Editing a minibinder against Geoglobus Cas4

The target was Cas4 from Geoglobus, a CRISPR-associated exonuclease, or possibly one domain of it. The site took in an exposed strand, a neighbouring helix and nearby loops.

Target sequence: MRFIASWVFKCPYWVYLKNKYPEYDGISRESVKRGREAEIKFREVLEERNVKFAYQKWLTLKTRYFTIVGKADFLTSDAVYEVKSVRRFREPSRNWVGQVNLYMAMSGRRKGVIVQYDGQGFEEHSLRFSRSLLDESISYFQDLYSGKFTRDYTQCSHCSYSFICLK

Starting binder, 77 residues: MKEILKKMLKELKKRFKSPKYFDKIHKKKFKEYKNKDGSIEYELKAIMFYKDGRYANVTLIYNANTGEFRLRFRIYR

The predicted pose of the binder on its target:
């Protein structure tokens, strides 16, 4: 069984609905375009810095029962970078931090960077690998593997499936 | 304070190292502040120039409790 690293710490019921009704995810063509622009713009930044990288590198973490997979936006010799397109700079969510921490474990990098792009500028958040957060991430996916898709009502205000879930 | 500013200037130079090298970091503003959770952060604002006429407005934040950096920047033509 394979899980996607970007699901980590999302509402478990959202994961269930996303897999059951992928067409209702609410991802727009505009959102996809902005995400690609953010990656292109940050690629330019790394190239300007004379930083060598692998782009969109697939990473895996195998456990006894399941595999976690994800695609890192940029992987350098010392760090992994994940680029997020935003309307406004914000504090990285537990979901974003967990995703990058997983990539650090998968790639053997001790440093990770969350990059936010708001259409004009960037905000980089440097992180160090956390073993305890990795353990929490594996536990999260272990619950999904066991069929525990419990609703996390604290995430409903930003949930694309709220119209189906009825809370 | 001077040791932290030196560290932050080094970090900026590292992140903005380019084949079209910056000559120096301009209009530096450095301050310390305390967050609501009691952590101490240091803010360094600066302007960095490329030889091709572009420039970057940068804000580097260092959290003394976690050792982590946050960098905001925008490049103008």
């Amino acid at each position: 069984m394979r899980f996607i690293a970007s699901w980590v710490f999302k509402c478990p019921y959202w994961v269930y609905l996303k897999n059951k009704y992928p067409e209702y995810d609410g991802i727009s063509r505009e959102s996809v375009k902005r995400g690609r622009e953010a990656e292109i713009k940050f690629r330019e930044v790394l190239e300007e810095r004379n930083v060598k990288f692998a782009y969109q590198k697939w990473l895996t973490l195998k456990t006894r029962y399941f595999t976690i997979v994800g695609k890192a936006d940029f992987l350098t010799s010392d760090a992994v970078y994940e680029v997020k397109s935003v309307r406004r700079f914000r504090e990285p969510s537990r979901n974003w931090v967990g995703q990058v921490n997983l990539y650090m474990a998968m790639s053997g990098r001790r440093k990770g960077v969350i990059v936010q792009y708001d259409g004009q500028g960037f905000e980089e958040h440097s992180l160090r690998f956390s073993r305890s957060l990795l353990d929490e991430s594996i536990s999260y996916f272990q619950d999904l593997y066991s069929g525990k898709f419990t609703r996390d009502y604290t995430q409903c205000s930003h949930c694309s499936y709220s119209f189906i879930c009825l809370k | 304070m001077k040791e932290i500013l030196k560290k932050m200037l080094k970090e900026l130079k590292k992140r903005f190292k380019s084949p079209k090298y910056f000559d120096k970091i301009h209009k530096k503003k450095f301050k310390e502040y305390k967050n609501k959770d009691g952590s101490i952060e240091y803010e360094l604002k600066a302007i960095m120039f490329y030889k091709d006429g572009r420039y970057a407005n940068v804000t580097l934040i260092y959290n003394a409790n976690t050792g982590e950096f946050r960098l905001r920047f925008r490049i103008y033509r």

Every structure and binding effect here was a computed estimate, and nothing was measured. Each mutant was built on the best design so far, the baseline, and compared with it.

1. L71E changed a residue in binder strand 4 that lay against target E124 and shared backbone hydrogen bonding with it. The mutation was predicted to compromise affinity severely, and no reliable complex emerged. Putting an acid beside another acid, in place of a hydrophobic side chain, probably disrupted the pairing.

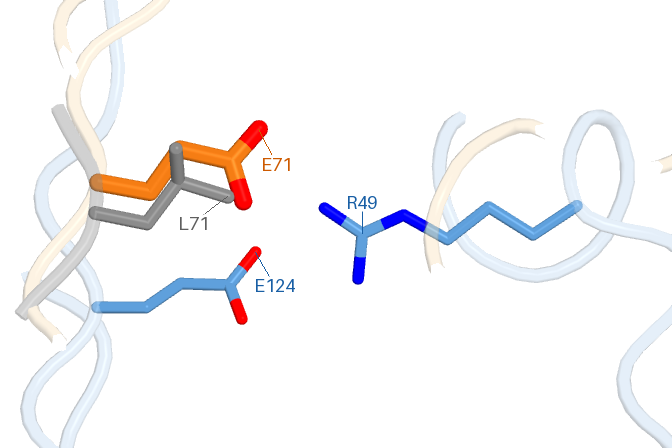
L71E near target R49 and E124, with the old side chain gray, the new one orange and target residues blue. Dashes in these pictures mark polar contacts in a single prediction; the text follows the consensus of the predictions, so the two can differ.

2. L71F, R72Q and F73L came together in strand 4. L71 touched target E124, while R72 met target F89 and formed a salt bridge with E123. F73 rested on target V45, F122 and E124, pairing backbones with F122. Modelled binding dropped sharply, with no trustworthy pose. Lost charge pairing or altered packing could each have been responsible.

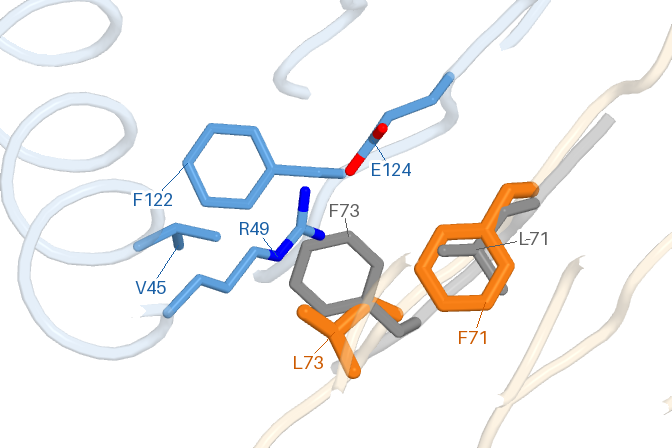
F73L and L71F with target V45, R49, F122 and E124.

3. This mutant combined K14W, R54F and F73L. K14, in helix 1, sat near the like-charged target K111; R54, in strand 3, bridged to target E48; and F73 covered target V45, F122 and E124. The predicted consequence was a large loss, with no dependable placement. F73L also featured in the previous mutant, making it a suspect, but it was never tested alone.

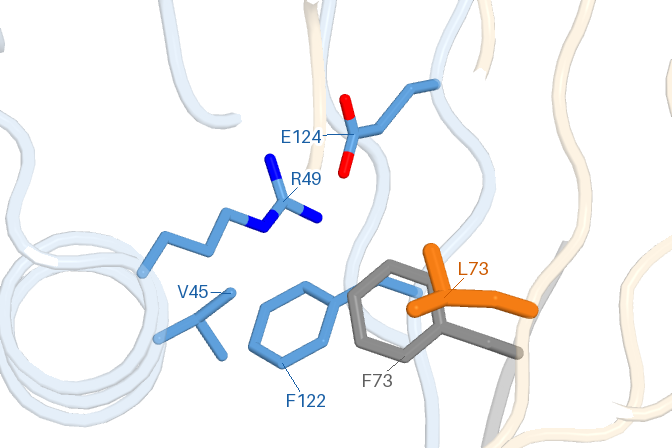
F73L with target V45, R49, F122 and E124.

4. Y50F removed the hydroxyl from a strand 2 ring that leaned on target E48. The mutation was predicted to leave affinity about the same, so the baseline stayed. F50 only grazed E48, suggesting that neither the hydroxyl nor close contact there mattered much.

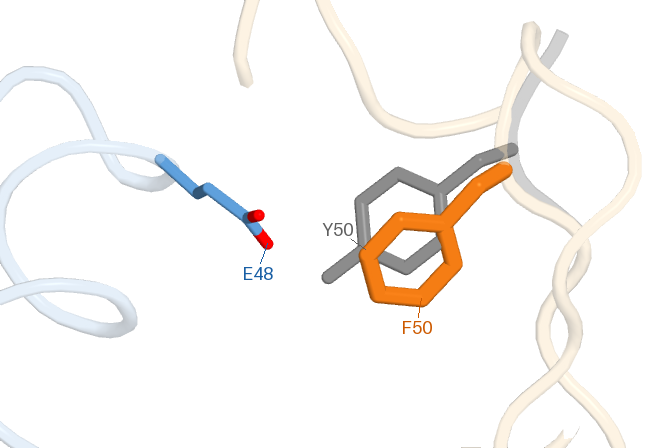
Y50F beside target E48.

5. Next came P19T, F69W and I75Y. Loop residue P19 touched target N50. In strand 4, F69 paired backbones with target S126, and I75 had no lasting contact. Binding rose, per the model, and all three edits entered the baseline. W69 kept the backbone pairing, while T19 and Y75 held no steady contact. Elsewhere, binder R15 gained packing on target R49, and binder R70 lost its salt bridge to target E123. No single edit could be credited.

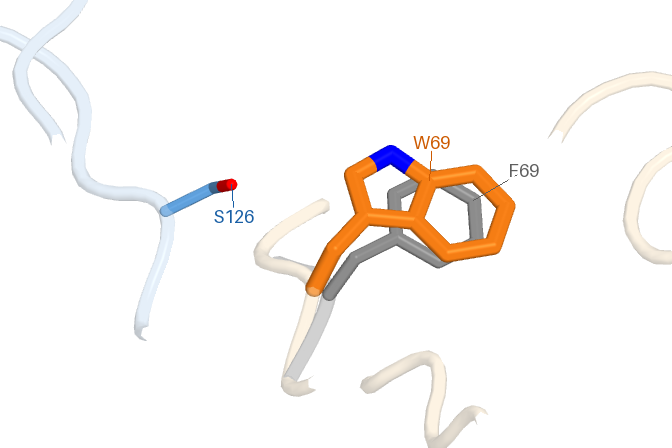
F69W beside target S126.

6. G67S, R70M and R74E all fell in strand 4. G67 had no steady contact. R70 now bridged to target E91 and lay across E123 and H125, while R74 hydrogen-bonded to target Q120 and touched Q120 and G121. The computed result was a loss in binding. S67 brushed target R128 and E74 kept the old contacts, but M70 retained only the packing, and binder R15 stopped packing on target R49. Removing positive charge beside an acidic patch was one plausible cause.

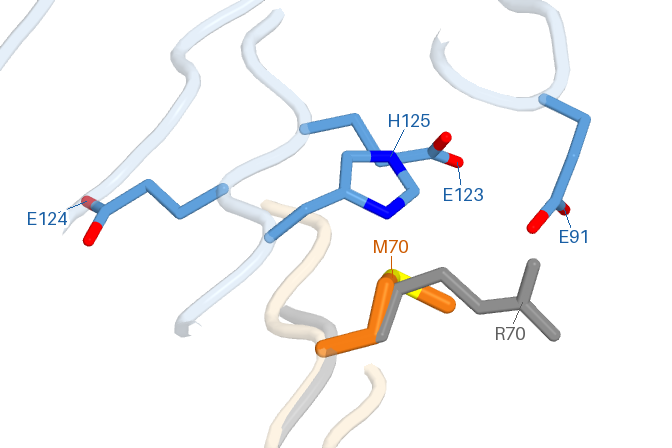
R70M with target E91, E123, E124 and H125.

7. E68Y, L71R and R72D altered strand 4, where E68 touched target L127, L71 paired with target E124, and R72 met target F89 and E123. These mutations were predicted to cut affinity drastically, leaving no credible pose. D72 would have faced an acidic former partner, and position 71 again carried a charge, though the effects could not be separated.

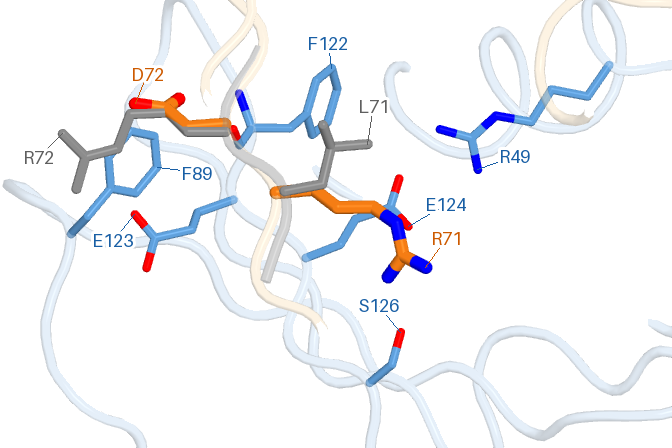
L71R and R72D laid onto the earlier design's pose, with target R49, F89, F122, E123, E124 and S126.

8. Y50W enlarged a ring that by now only skimmed target E48. Modelled binding fell. W50 made no consistent contact, binder R15 lost its packing on target R49, and binder R70 regained its bridge to target E123. Since phenylalanine had been tolerated, the bulkier indole perhaps unsettled its surroundings.

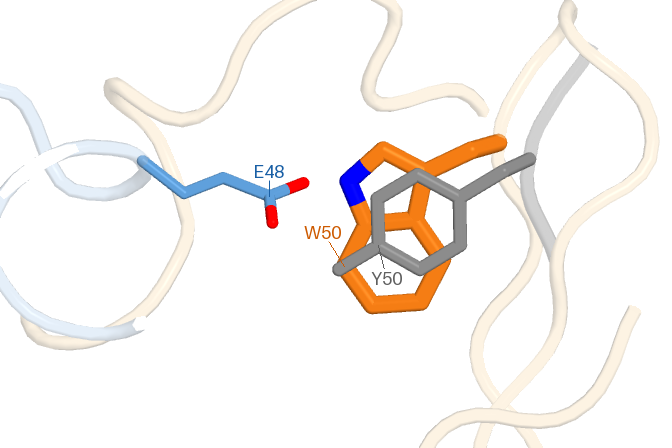
Y50W beside target E48.

9. W69K replaced the residue whose backbone paired with target S126. The prediction for complex formation was a loss. The pairing survived, and binder R15 now sat close to the like-charged target R49. That repulsion may have contributed, as may the loss of an aromatic ring supporting the strand.

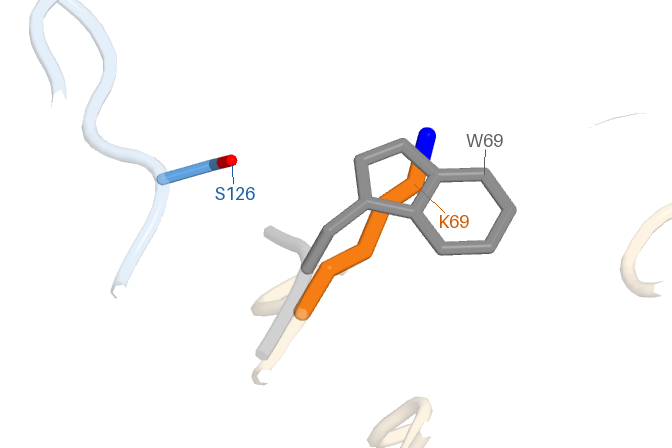
W69K beside target S126.

10. R74N shortened the side chain that hydrogen-bonded to target Q120 and lay over Q120 and G121. The mutation was predicted to weaken affinity. N74 touched only G121. Asparagine was probably too short to reach Q120, which both arginine and glutamate had managed.

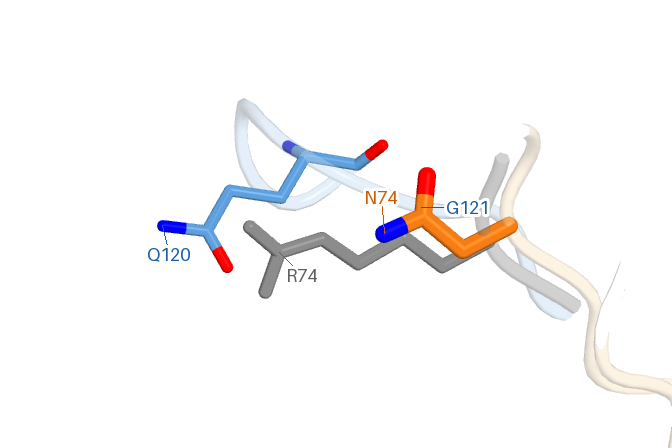
R74N with target Q120 and G121.

11. L71D, R72L and R74H replaced residues that engaged target E124, F89 and E123, and Q120 and G121, respectively. Binding plunged in the model, and no convincing complex formed. D71 echoed the acid that had been damaging alone, and L72 could not form a salt bridge, so several causes were plausible.

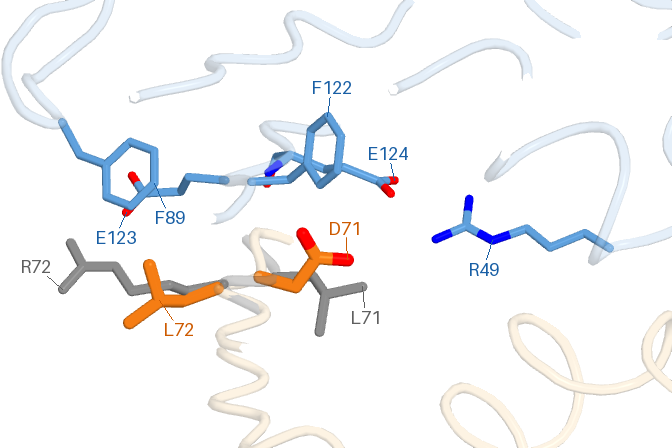
L71D and R72L laid onto the earlier design's pose, with target R49, F89, F122, E123 and E124.

12. W69I put a branched aliphatic residue at the position paired with target S126. The expected effect on binding was a loss. The backbone pairing persisted, so the contacts did not explain it. Together with the lysine result, this hinted that the large ring helped in a way hydrophobicity alone could not.

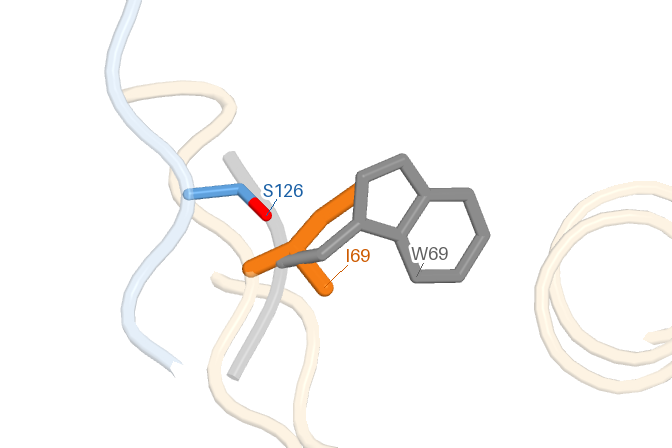
W69I beside target S126.

13. E68L changed the strand 4 acid that rested on target L127. The mutation was predicted to boost affinity and joined the baseline. L68 packed against both L127 and R128, and binder G67 gained a backbone hydrogen bond to target R128. Leucine likely suited the nonpolar L127 and the aliphatic stem of R128 better, settling this end of the strand.

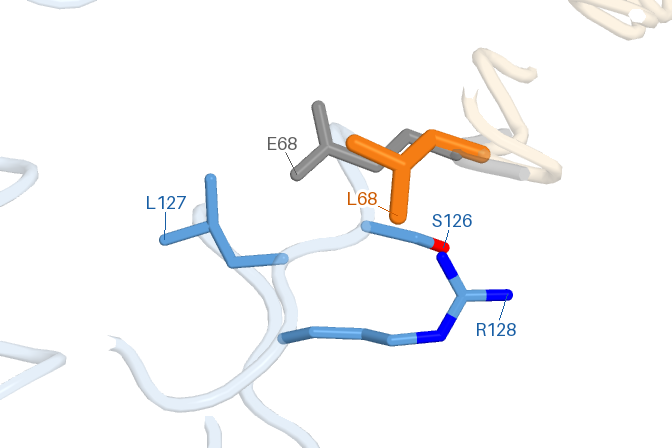
E68L with target S126, L127 and R128.

14. This mutant carried S18D, L68N and L71I. Loop residue S18 touched target R49 and made hydrogen bonds with E48, R49 and N50. L68 covered target L127 and R128, and L71 paired with target E124. Computed binding fell steeply. D18 barely reached R49 and N50, N68 kept only L127, and I71 preserved the old contacts, while binder R15 gained a hydrogen bond to target S126. The losses at 18 and 68 were plausible causes, though isoleucine could not be cleared.

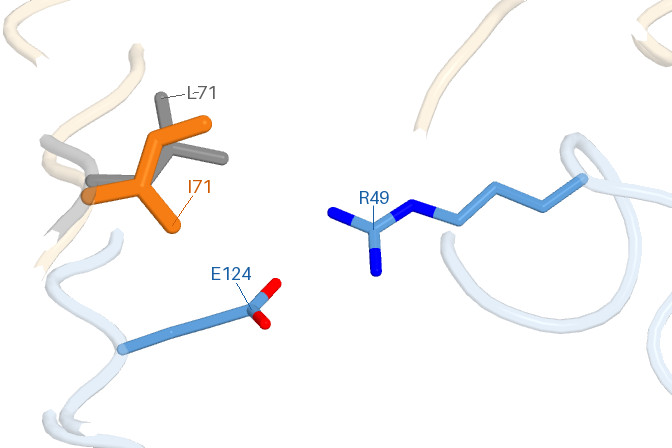
L71I with target R49 and E124.

15. G67T, W69Q and Y75R all lay in strand 4. G67 hydrogen-bonded through its backbone to target R128, W69 paired with target S126, and Y75 grazed target E48. The predicted consequence was a large loss. T67 let go of R128, Q69 kept its pairing, and R75 formed salt bridges with target E44 and E48. Binder F16, K20 and Y50 gained contacts at target E48 or R49, and binder K14 left target K111, but binder R15 lost its bonds to target R49 and E124. The interface had apparently shifted, and the new contacts did not compensate.

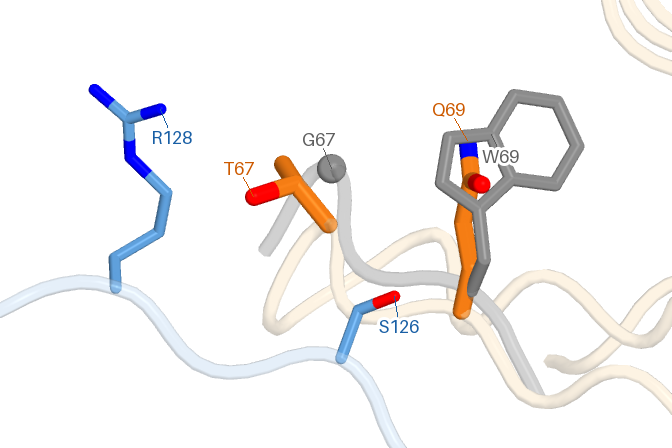
W69Q and G67T with target S126 and R128.

The best design was mutant 13, carrying P19T, E68L, F69W and I75Y. It was predicted to bind far better than the start, with a confidently modelled interface.

Final sequence: MKEILKKMLKELKKRFKSTKYFDKIHKKKFKEYKNKDGSIEYELKAIMFYKDGRYANVTLIYNANTGLWRLRFRYYR

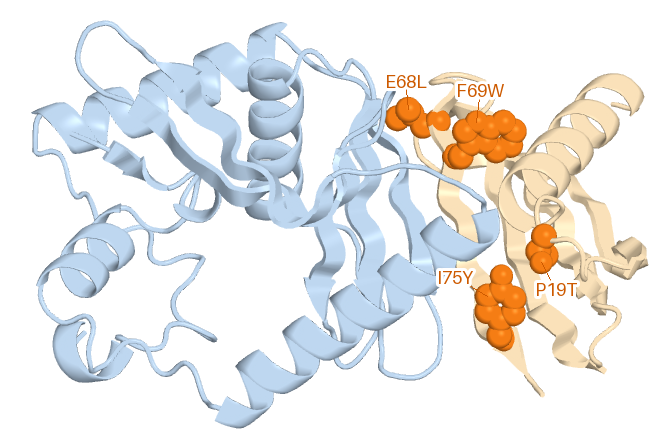
The final complex, with the target pale blue, the binder pale orange and side chains that differ from the start as orange spheres.

The predictions favored a binder strand running along target Q120 to R128, with backbone pairing at binder positions 69, 71 and 73. Single edits supported leucine at 68 against target L127 and R128, tryptophan over lysine or isoleucine at 69, leucine over glutamate at 71, and arginine over asparagine at 74 to reach target Q120. Binder position 50 accepted tyrosine or phenylalanine.

Combined edits argued less firmly for keeping F73 on target V45 and F122, R70 and R72 by target E91 and E123, and G67 near target R128. The best model also held the target's helix through binder R15, S18 and R54. The changes to avoid, by these predictions, were an acid at 71, tryptophan at 50, and multiple simultaneous edits across positions 70 to 74.